How can a small helical protein grip a surface where oily side chains lie among charged ones? Leucine, isoleucine and proline offer little to water, while arginine and exposed backbone need polar partners. This mixture, displayed largely on loops, is the problem posed by a site on a bacterial thioredoxin-dependent peroxiredoxin.

Target sequence: MTPRKKPLQTGERAPDFTLDDQEGQPVASADLRREGCVVVYFYPKDDTPGCTVQACSFRDHFADFQDAGASVVGISSDSVASHRAFAERHRLPFTLLADRGGKVRAAFGVPKTLGLLDGRMTFVIDREGVVRHTFNSQIRARKHIEEALGVVRSLVG

Starting binder, a 63-residue minibinder: ESYEESMIDIIKKMAKIMKSDEDDEEKKHELYKLFDKLYELEMSNEDEDEDIDEFFDEFIDNQ

Computed backbone of the complex, before any changes:
């Protein structure tokens, strides 16, 4: 898996990956996209206010993503144990994947905020593995959900 | 006082930290605390926050 200098763009093929979820089970991105679109969102760190706002917004709209046939996965460099606690505390119904070392984040080219902080970026990937949407914002946590849902719905209809 | 004034005040503090002589780890620590405040304001925000990212980037780059 090769790190990128610039983020993946719409029209490019996303790299496939396999990471452990919050239960310690491997999840392959290729398996997810066989079932429909995959919303992949990278966030900085479990249990911070911004990451909590974003995760809870995905939780609150989870049924809408399911109705559109989309999977939702959140990715950070936190441990499996940290993800489990984060998901239990906030009753998150979707998958959190442990990208220890940040290799998947680098392969997606997620830029650092201010050149220093781990970035916050969301991708919508279709069944063929093609990126259909990107949104990069450290500040507008809820906008990530709004835009991703709009795109997923447009792909189904 | 207002959502926009509070956001601008926090972004100004971020700009000062970026320009400071502190090492990268100290800058990260302070910046994450300020982003926490921004998120708390966003949680209470009912107003449109269009282009806040663009304003943020332009403000930081011009400091």
């Amino acid at each position: 898996m090769t790190p990128r200098k610039k983020p993946l763009q719409t029209g490019e093929r996303a790299p496939d990956f396999t990471l452990d979820d919050q239960e310690g089970q491997p999840v392959a991105s290729a398996d997810l996209r066989r079932e429909g679109c995959v919303v992949v969102y990278f966030y900085p760190k479990d249990d911070t206010p911004g990451c909590t706002v974003q995760a809870c917004s995905f939780r609150d709209h989870f049924a809408d993503f399911q109705d559109a046939g989309a999977s939702v996965v959140g990715i950070s460099s936190d441990s499996v144990a940290s993800h489990r606690a984060f998901a239990e505390r906030h009753r998150l119904p979707f998958t959190l994947l442990a990208d220890r070392g940040g290799k998947v984040r680098a392969a997606f080219g997620v830029p650092k905020t201010l050149g220093l902080l781990d970035g916050r970026m969301t991708f919508v990937i279709d069944r063929e593995g093609v990126v259909r949407h990107t949104f990069n914002s450290q500040i507008r946590a809820r906008k990530h959900i709004e835009e991703a849902l709009g795109v997923v719905r447009s792909l189904v209809g | 006082e207002s959502y926009e004034e509070s956001m601008i005040d926090i972004i100004k503090k971020m700009a000062k930290i970026m320009k400071s002589d502190e090492d990268d780890e100290e800058k990260k620590h302070e910046l994450y605390k300020l982003f926490d405040k921004l998120y708390e304001l966003e949680m209470s925000n009912e107003d449109e926050d269009e282009d806040i990212d663009e304003f943020f980037d332009e403000f930081i780059d011009n400091q």

All structures and binding effects described here are computed, and however reasonable they look, none has been measured. Each variant is built on the current lead, the best design up to that point, and compared with it.

## Variant 1: D36E

Q: What does D36E, in the binder's second helix, do to predicted binding?

A: It makes essentially no difference. Both acids rest against the target's P49, so the extra methylene adds no new partner. Elsewhere, binder E48 comes near the like-charged target E146, with no evident net cost. The starting design remains the current lead.

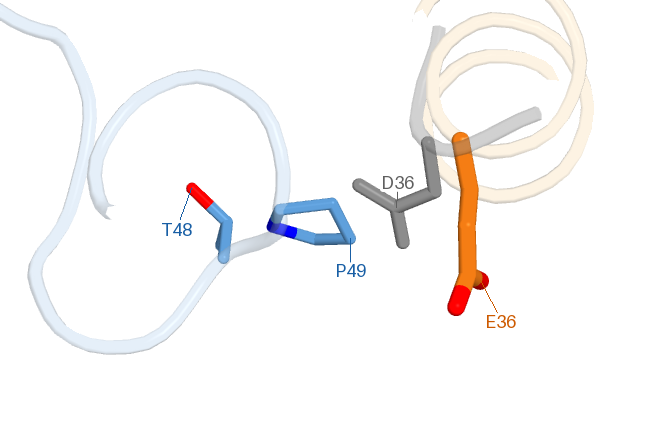
D36E beside target T48 and P49, with the old side chain in gray, the new one in orange and target residues in blue. These views use one predicted model apiece and draw its polar contacts as dashes; the discussion ignores those that don't recur across predictions.

## Variant 2: L31I and N45Q

Q: How does the binder fare with L31I in helix 2 and N45Q in the following loop?

A: It scores level with the current lead. Isoleucine, as nonpolar as leucine, keeps the contacts with target L114 and L117. Q45 only grazes target R142, where N45 has no consistent partner. A new salt bridge from binder E48 to R142 brings no overall gain, and neither replacement is kept.

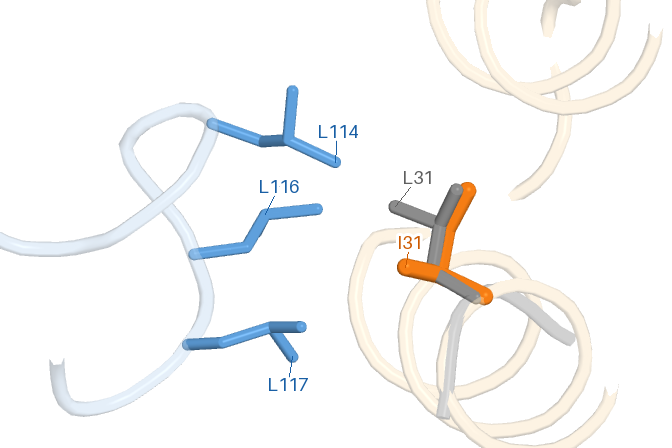
L31I with target L114, L116 and L117.

## Variant 3: E50D

Q: What follows from E50D, which shortens an acid in the loop before helix 3?

A: Predicted binding is unchanged. D50 forms a salt bridge with target R140, which E50 only brushes, while binder F35 loses contact with target I139. These changes may offset each other, or an exposed charge pair may simply be worth little in water. E50 stays.

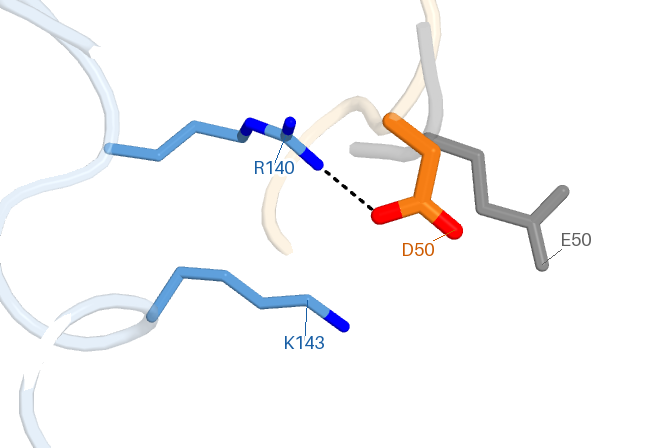
E50D with target R140 and K143.

## Variant 4: K28Q and Y32S

Q: How does the calculation treat K28Q and Y32S, a turn apart on helix 2?

A: The pair is predicted to strengthen binding. Q28 keeps lysine's contacts with target L116 and L117 and adds a hydrogen bond to the L116 backbone. Y32 lies against target P44 and L117 and hydrogen-bonds to the D118 backbone, whereas the small S32 only skims L117.

Farther along, binder Y39 gains a hydrogen bond to the target's I139 backbone. Binder D53 takes over from I52 against target I139 and R140, losing its bond to target S137. A neutral amide may suit the leucine-rich loop better than a charge, or removing the ring may let the helix settle, but neither replacement is tested alone. Both enter the current lead.

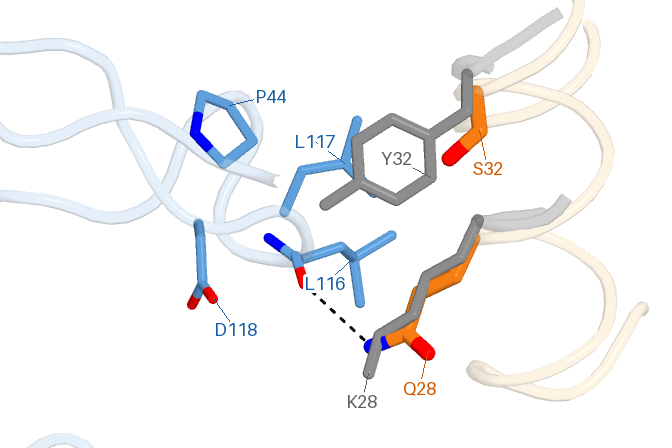
K28Q and Y32S with target P44, L116, L117 and D118.

## Variant 5: L31N and E54S

Q: What is the effect of L31N in helix 2 together with E54S in helix 3?

A: This variant is expected to be a much weaker binder, and the calculation cannot place it reliably on the target. In the current lead, L31 sits against target L114, while E54 hardly reaches target R140. Since isoleucine is tolerated at position 31, the likelier cause is a polar amide in a nonpolar contact, although E54S may contribute. Both are discarded.

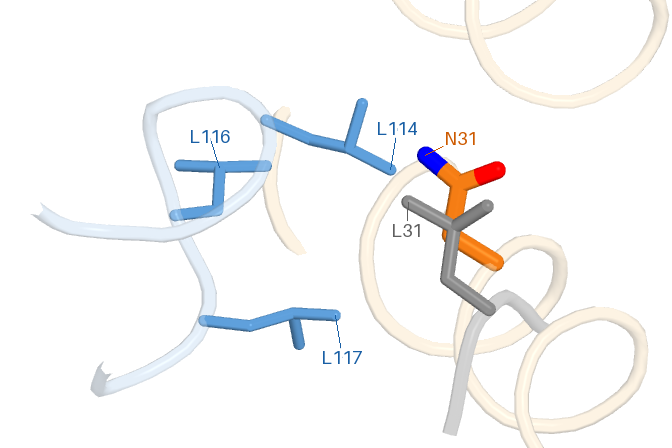
L31N with target L114, L116 and L117.

## Variant 6: D24N

Q: Does D24N, which removes a charge early in helix 2, alter the prediction?

A: The calculation has no real preference. Aspartate and asparagine are similar in shape and both lie against target L116, suggesting that this contact does not depend on charge. Binder D57 also picks up a contact with target I139, to no clear effect. D24 is retained.

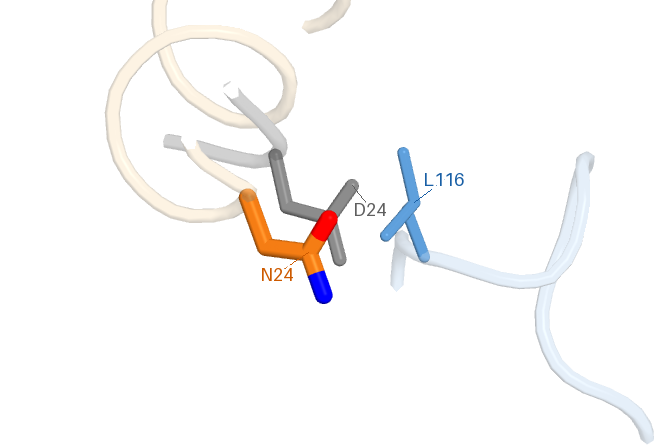
D24N next to target L116.

## Variant 7: I52P

Q: What happens with I52P, at the start of helix 3?

A: It is predicted to bind worse. I52 has no persistent target contact in the current lead, whereas P52 meets target R140. Binder E42 reaches target I139, D51 pairs with R140, and D53 replaces D57 as the hydrogen-bond partner of target S137. Binder Y39 and D53 each lose an interaction with I139.

This mixed exchange does not clearly explain the decline. Proline restricts the backbone and may shift how helix 3 sits. The replacement is dropped.

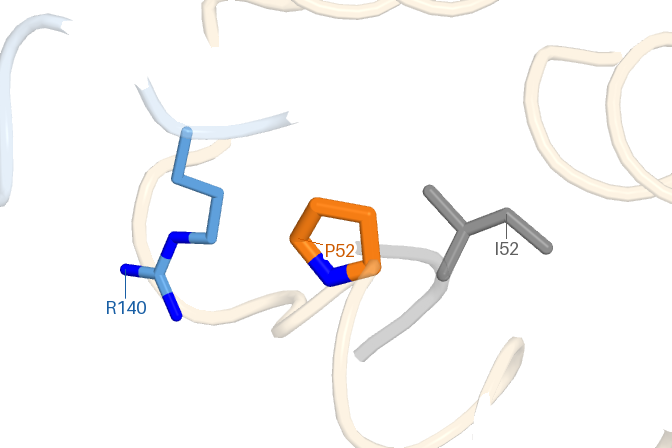
I52P next to target R140.

## Variant 8: M18W

Q: How does M18W, in helix 1, compare with the current lead?

A: It scores far below, with no trustworthy bound arrangement. M18 fits against target L114 and L116. Tryptophan is also hydrophobic, but its broad, rigid rings probably cannot fit where a slender, flexible methionine does, either against the target or within the binder's own fold. M18 stays.

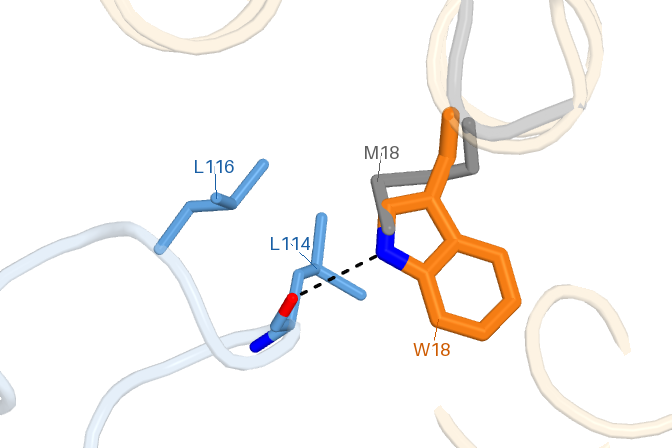
M18W with target L114 and L116.

## Variant 9: E50D and D57K

Q: What results when the loop replacement E50D is combined with D57K in helix 3?

A: The combination is disfavored by the calculation. D50 forms salt bridges with target R140 and K143, and its backbone hydrogen-bonds to R140, where E50 only grazes K143. However, D57 in the current lead hydrogen-bonds to target S137 and pairs with R140, and K57 does neither.

Binder I52 returns to target I139 and R140 and D53 bonds to S137, but F35, Y39 and D53 lose interactions with I139. E50D alone is neutral in an earlier lead, so suspicion falls on putting a positive charge near the arginine. Neither replacement is carried forward.

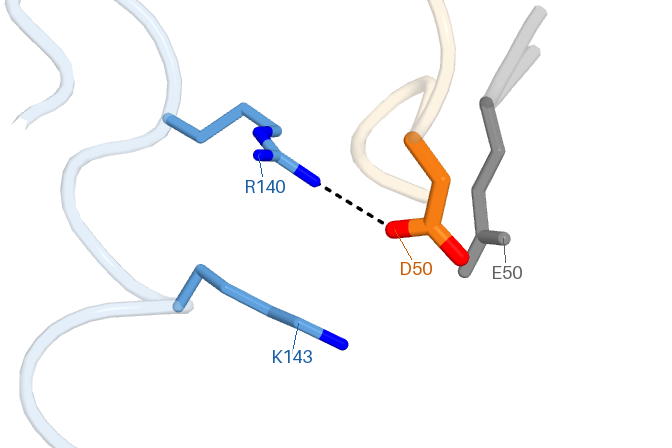
E50D with target R140 and K143.

## Variant 10: D57H and Q63Y

Q: What do D57H in helix 3 and Q63Y at the binder's C-terminus do together?

A: They are predicted to weaken binding. H57 gives up aspartate's links to target S137 and R140, and Y63 loses glutamine's contact with target L114. Binder F35, Y39 and D53 again lose interactions with target I139, although I52 gains one.

Both variants that remove D57 decline, which suggests that the acid is useful in this lead, though each carries another replacement. The current lead stands.

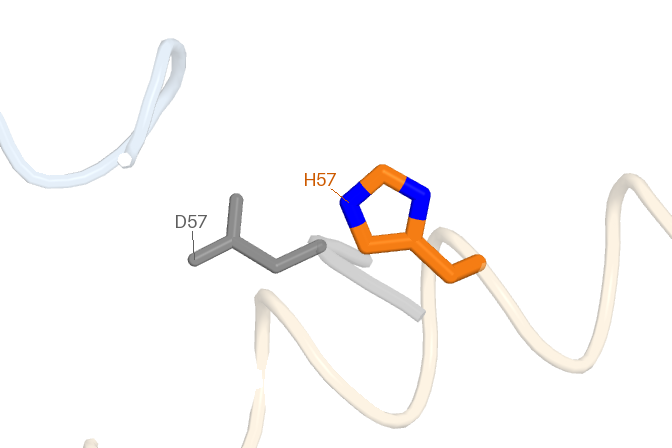
D57H, with the old binder superimposed on the new pose and no target residue near enough to draw.

## Variant 11: F35N and E54D

Q: Where do F35N, midway along helix 2, and E54D in helix 3 leave the design?

A: It is predicted to bind far worse, and no dependable complex emerges. F35 spans two target loops, touching T113, L114 and L117 on one and Q138 and I139 on the other. A small polar asparagine could hardly cover that surface. E54D is a conservative change at a residue that just brushes target R140, so losing the ring is the probable cause, though it is not isolated. Both are rejected.

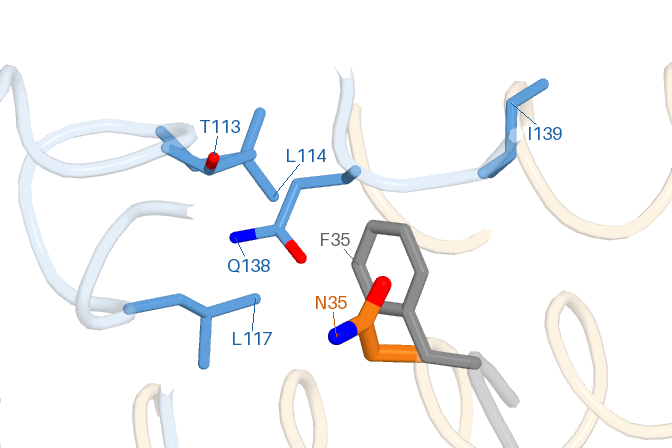
F35N with target T113, L114, L117, Q138 and I139.

## Variant 12: E40Y and E48Q

Q: How do E40Y in helix 2 and E48Q in the next loop affect the prediction?

A: The variant scores about the same as the current lead. Y40 leans on target P49, which E40 scarcely reaches, while Q48 loses glutamate's salt bridge to target R142. A gain may cancel a loss, or both contacts may be minor. Neither replacement is adopted.

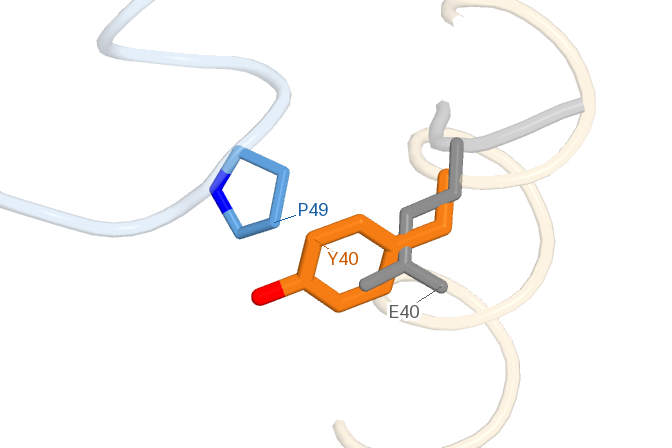
E40Y beside target P49.

## Variant 13: D53G

Q: What comes of D53G, which removes a side chain from helix 3?

A: Predicted binding holds steady. D53 rests against target I139 and R140, and glycine makes only glancing contact with them. Binder Y39 also loses its hydrogen bond to target R120. Neither interaction appears essential in this lead, which keeps D53.

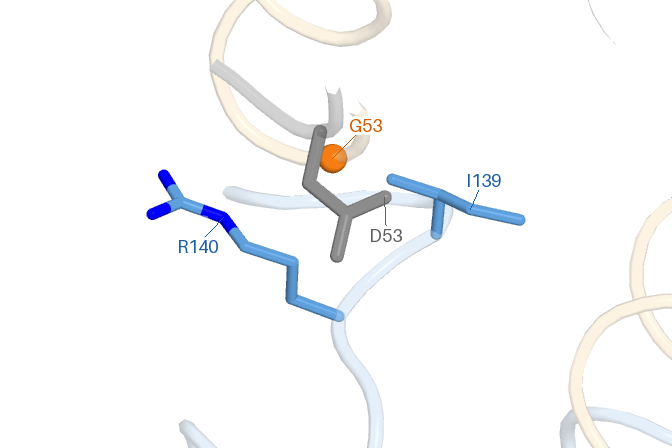
D53G with target I139 and R140.

## Variant 14: Y39I

Q: How does the calculation respond to Y39I in helix 2?

A: This variant is expected to be a much stronger binder. Y39 touches target P49, G50, I139 and A141, and hydrogen-bonds to R120 and the backbone of Q138 and I139. I39 keeps only the contacts with G50 and I139.

Around it, binder D36 gains a hydrogen bond to the target's G50 backbone, and E42 settles against target I139 and R140. Binder M18 loses contact with target L116, and D53 no longer nestles against I139 and R140. A compact nonpolar side chain plausibly lets the helix seat better, and tyrosine's hydrogen bonds may not repay the cost of burying its hydroxyl. Y39I joins the current lead.

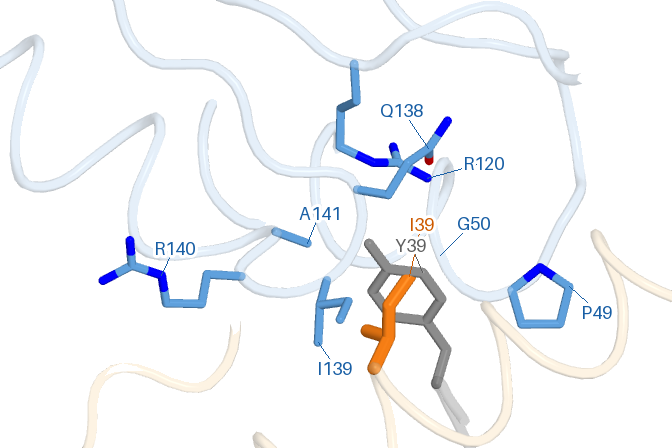
Y39I with target P49, G50, R120, Q138, I139, R140 and A141.

## Variant 15: E25K

Q: What does the charge reversal E25K, early in helix 2, change?

A: It is neither favored nor disfavored by the calculation. Neither side chain makes lasting contact with the target, which probably explains why the charge matters so little. E25 remains.

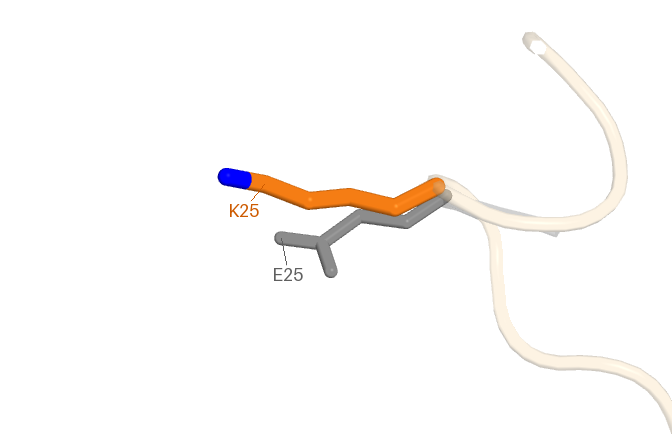
E25K, with no target residue close enough to be shown.

## Variant 16: E46D

Q: How does E46D, in the loop after helix 2, fare?

A: Predicted binding stays where it is. Both acids carry the same charge and neither engages the target consistently. The current lead keeps E46.

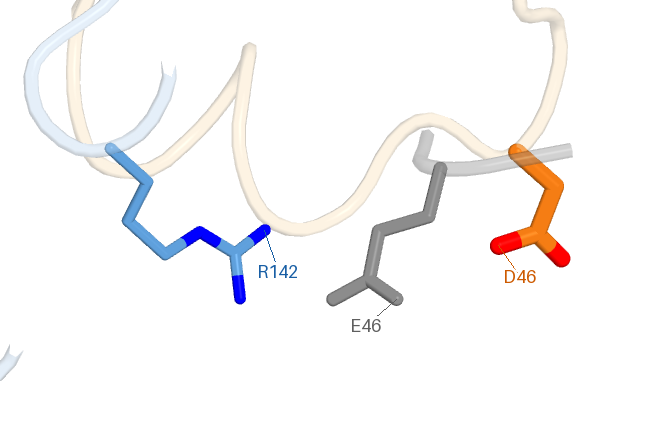
E46D with target R142.

## What this target asks of a binder

The best design is variant 14, which carries K28Q, Y32S and Y39I. It is predicted to bind far better than the starting design, and its interface is modelled with confidence.

Final binder: ESYEESMIDIIKKMAKIMKSDEDDEEKQHELSKLFDKLIELEMSNEDEDEDIDEFFDEFIDNQ

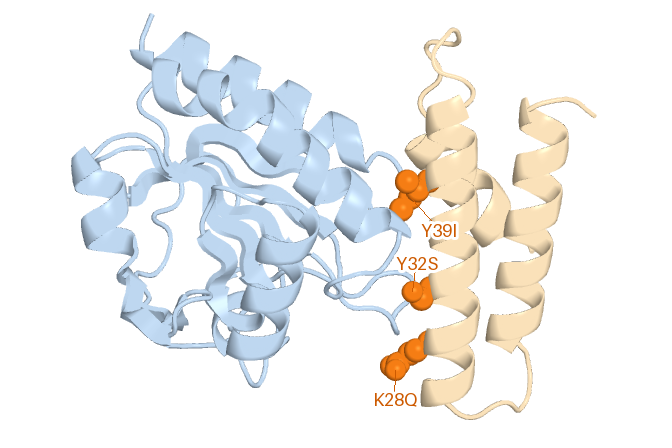
The final complex, with the target in pale blue, the binder in pale orange and side chains that differ from the start as orange spheres.

The predictions favor a nonpolar center covering the target's L114, L117 and I139. On the binder, this means a flexible methionine at 18, leucine or isoleucine at 31, a phenyl ring at 35 bridging both loops, and a compact isoleucine at 39 against target G50 and I139. Binder L38, I52 and F56 complete the cover of I139. Glutamine at 28, bonded to the target's L116 backbone, is favored together with a small serine at 32.

At the rim, the predictions lean toward keeping acids near target S137 and R140. Binder D57 serves both in an intermediate lead, while in the final model D53 does so and D51 also pairs with R140. Extra salt bridges from the binder's loop bring no clear benefit, and the replacements tried at 24, 25, 36 and 46 are neutral.

The predictions argue against tryptophan at 18, tyrosine at 39 and proline at 52. With less certainty, because they come in pairs with other replacements, they also disfavor asparagine at 31 or 35 and lysine or histidine at 57. Overall, the calculations appear to reward a snug nonpolar fit more than additional polar contacts.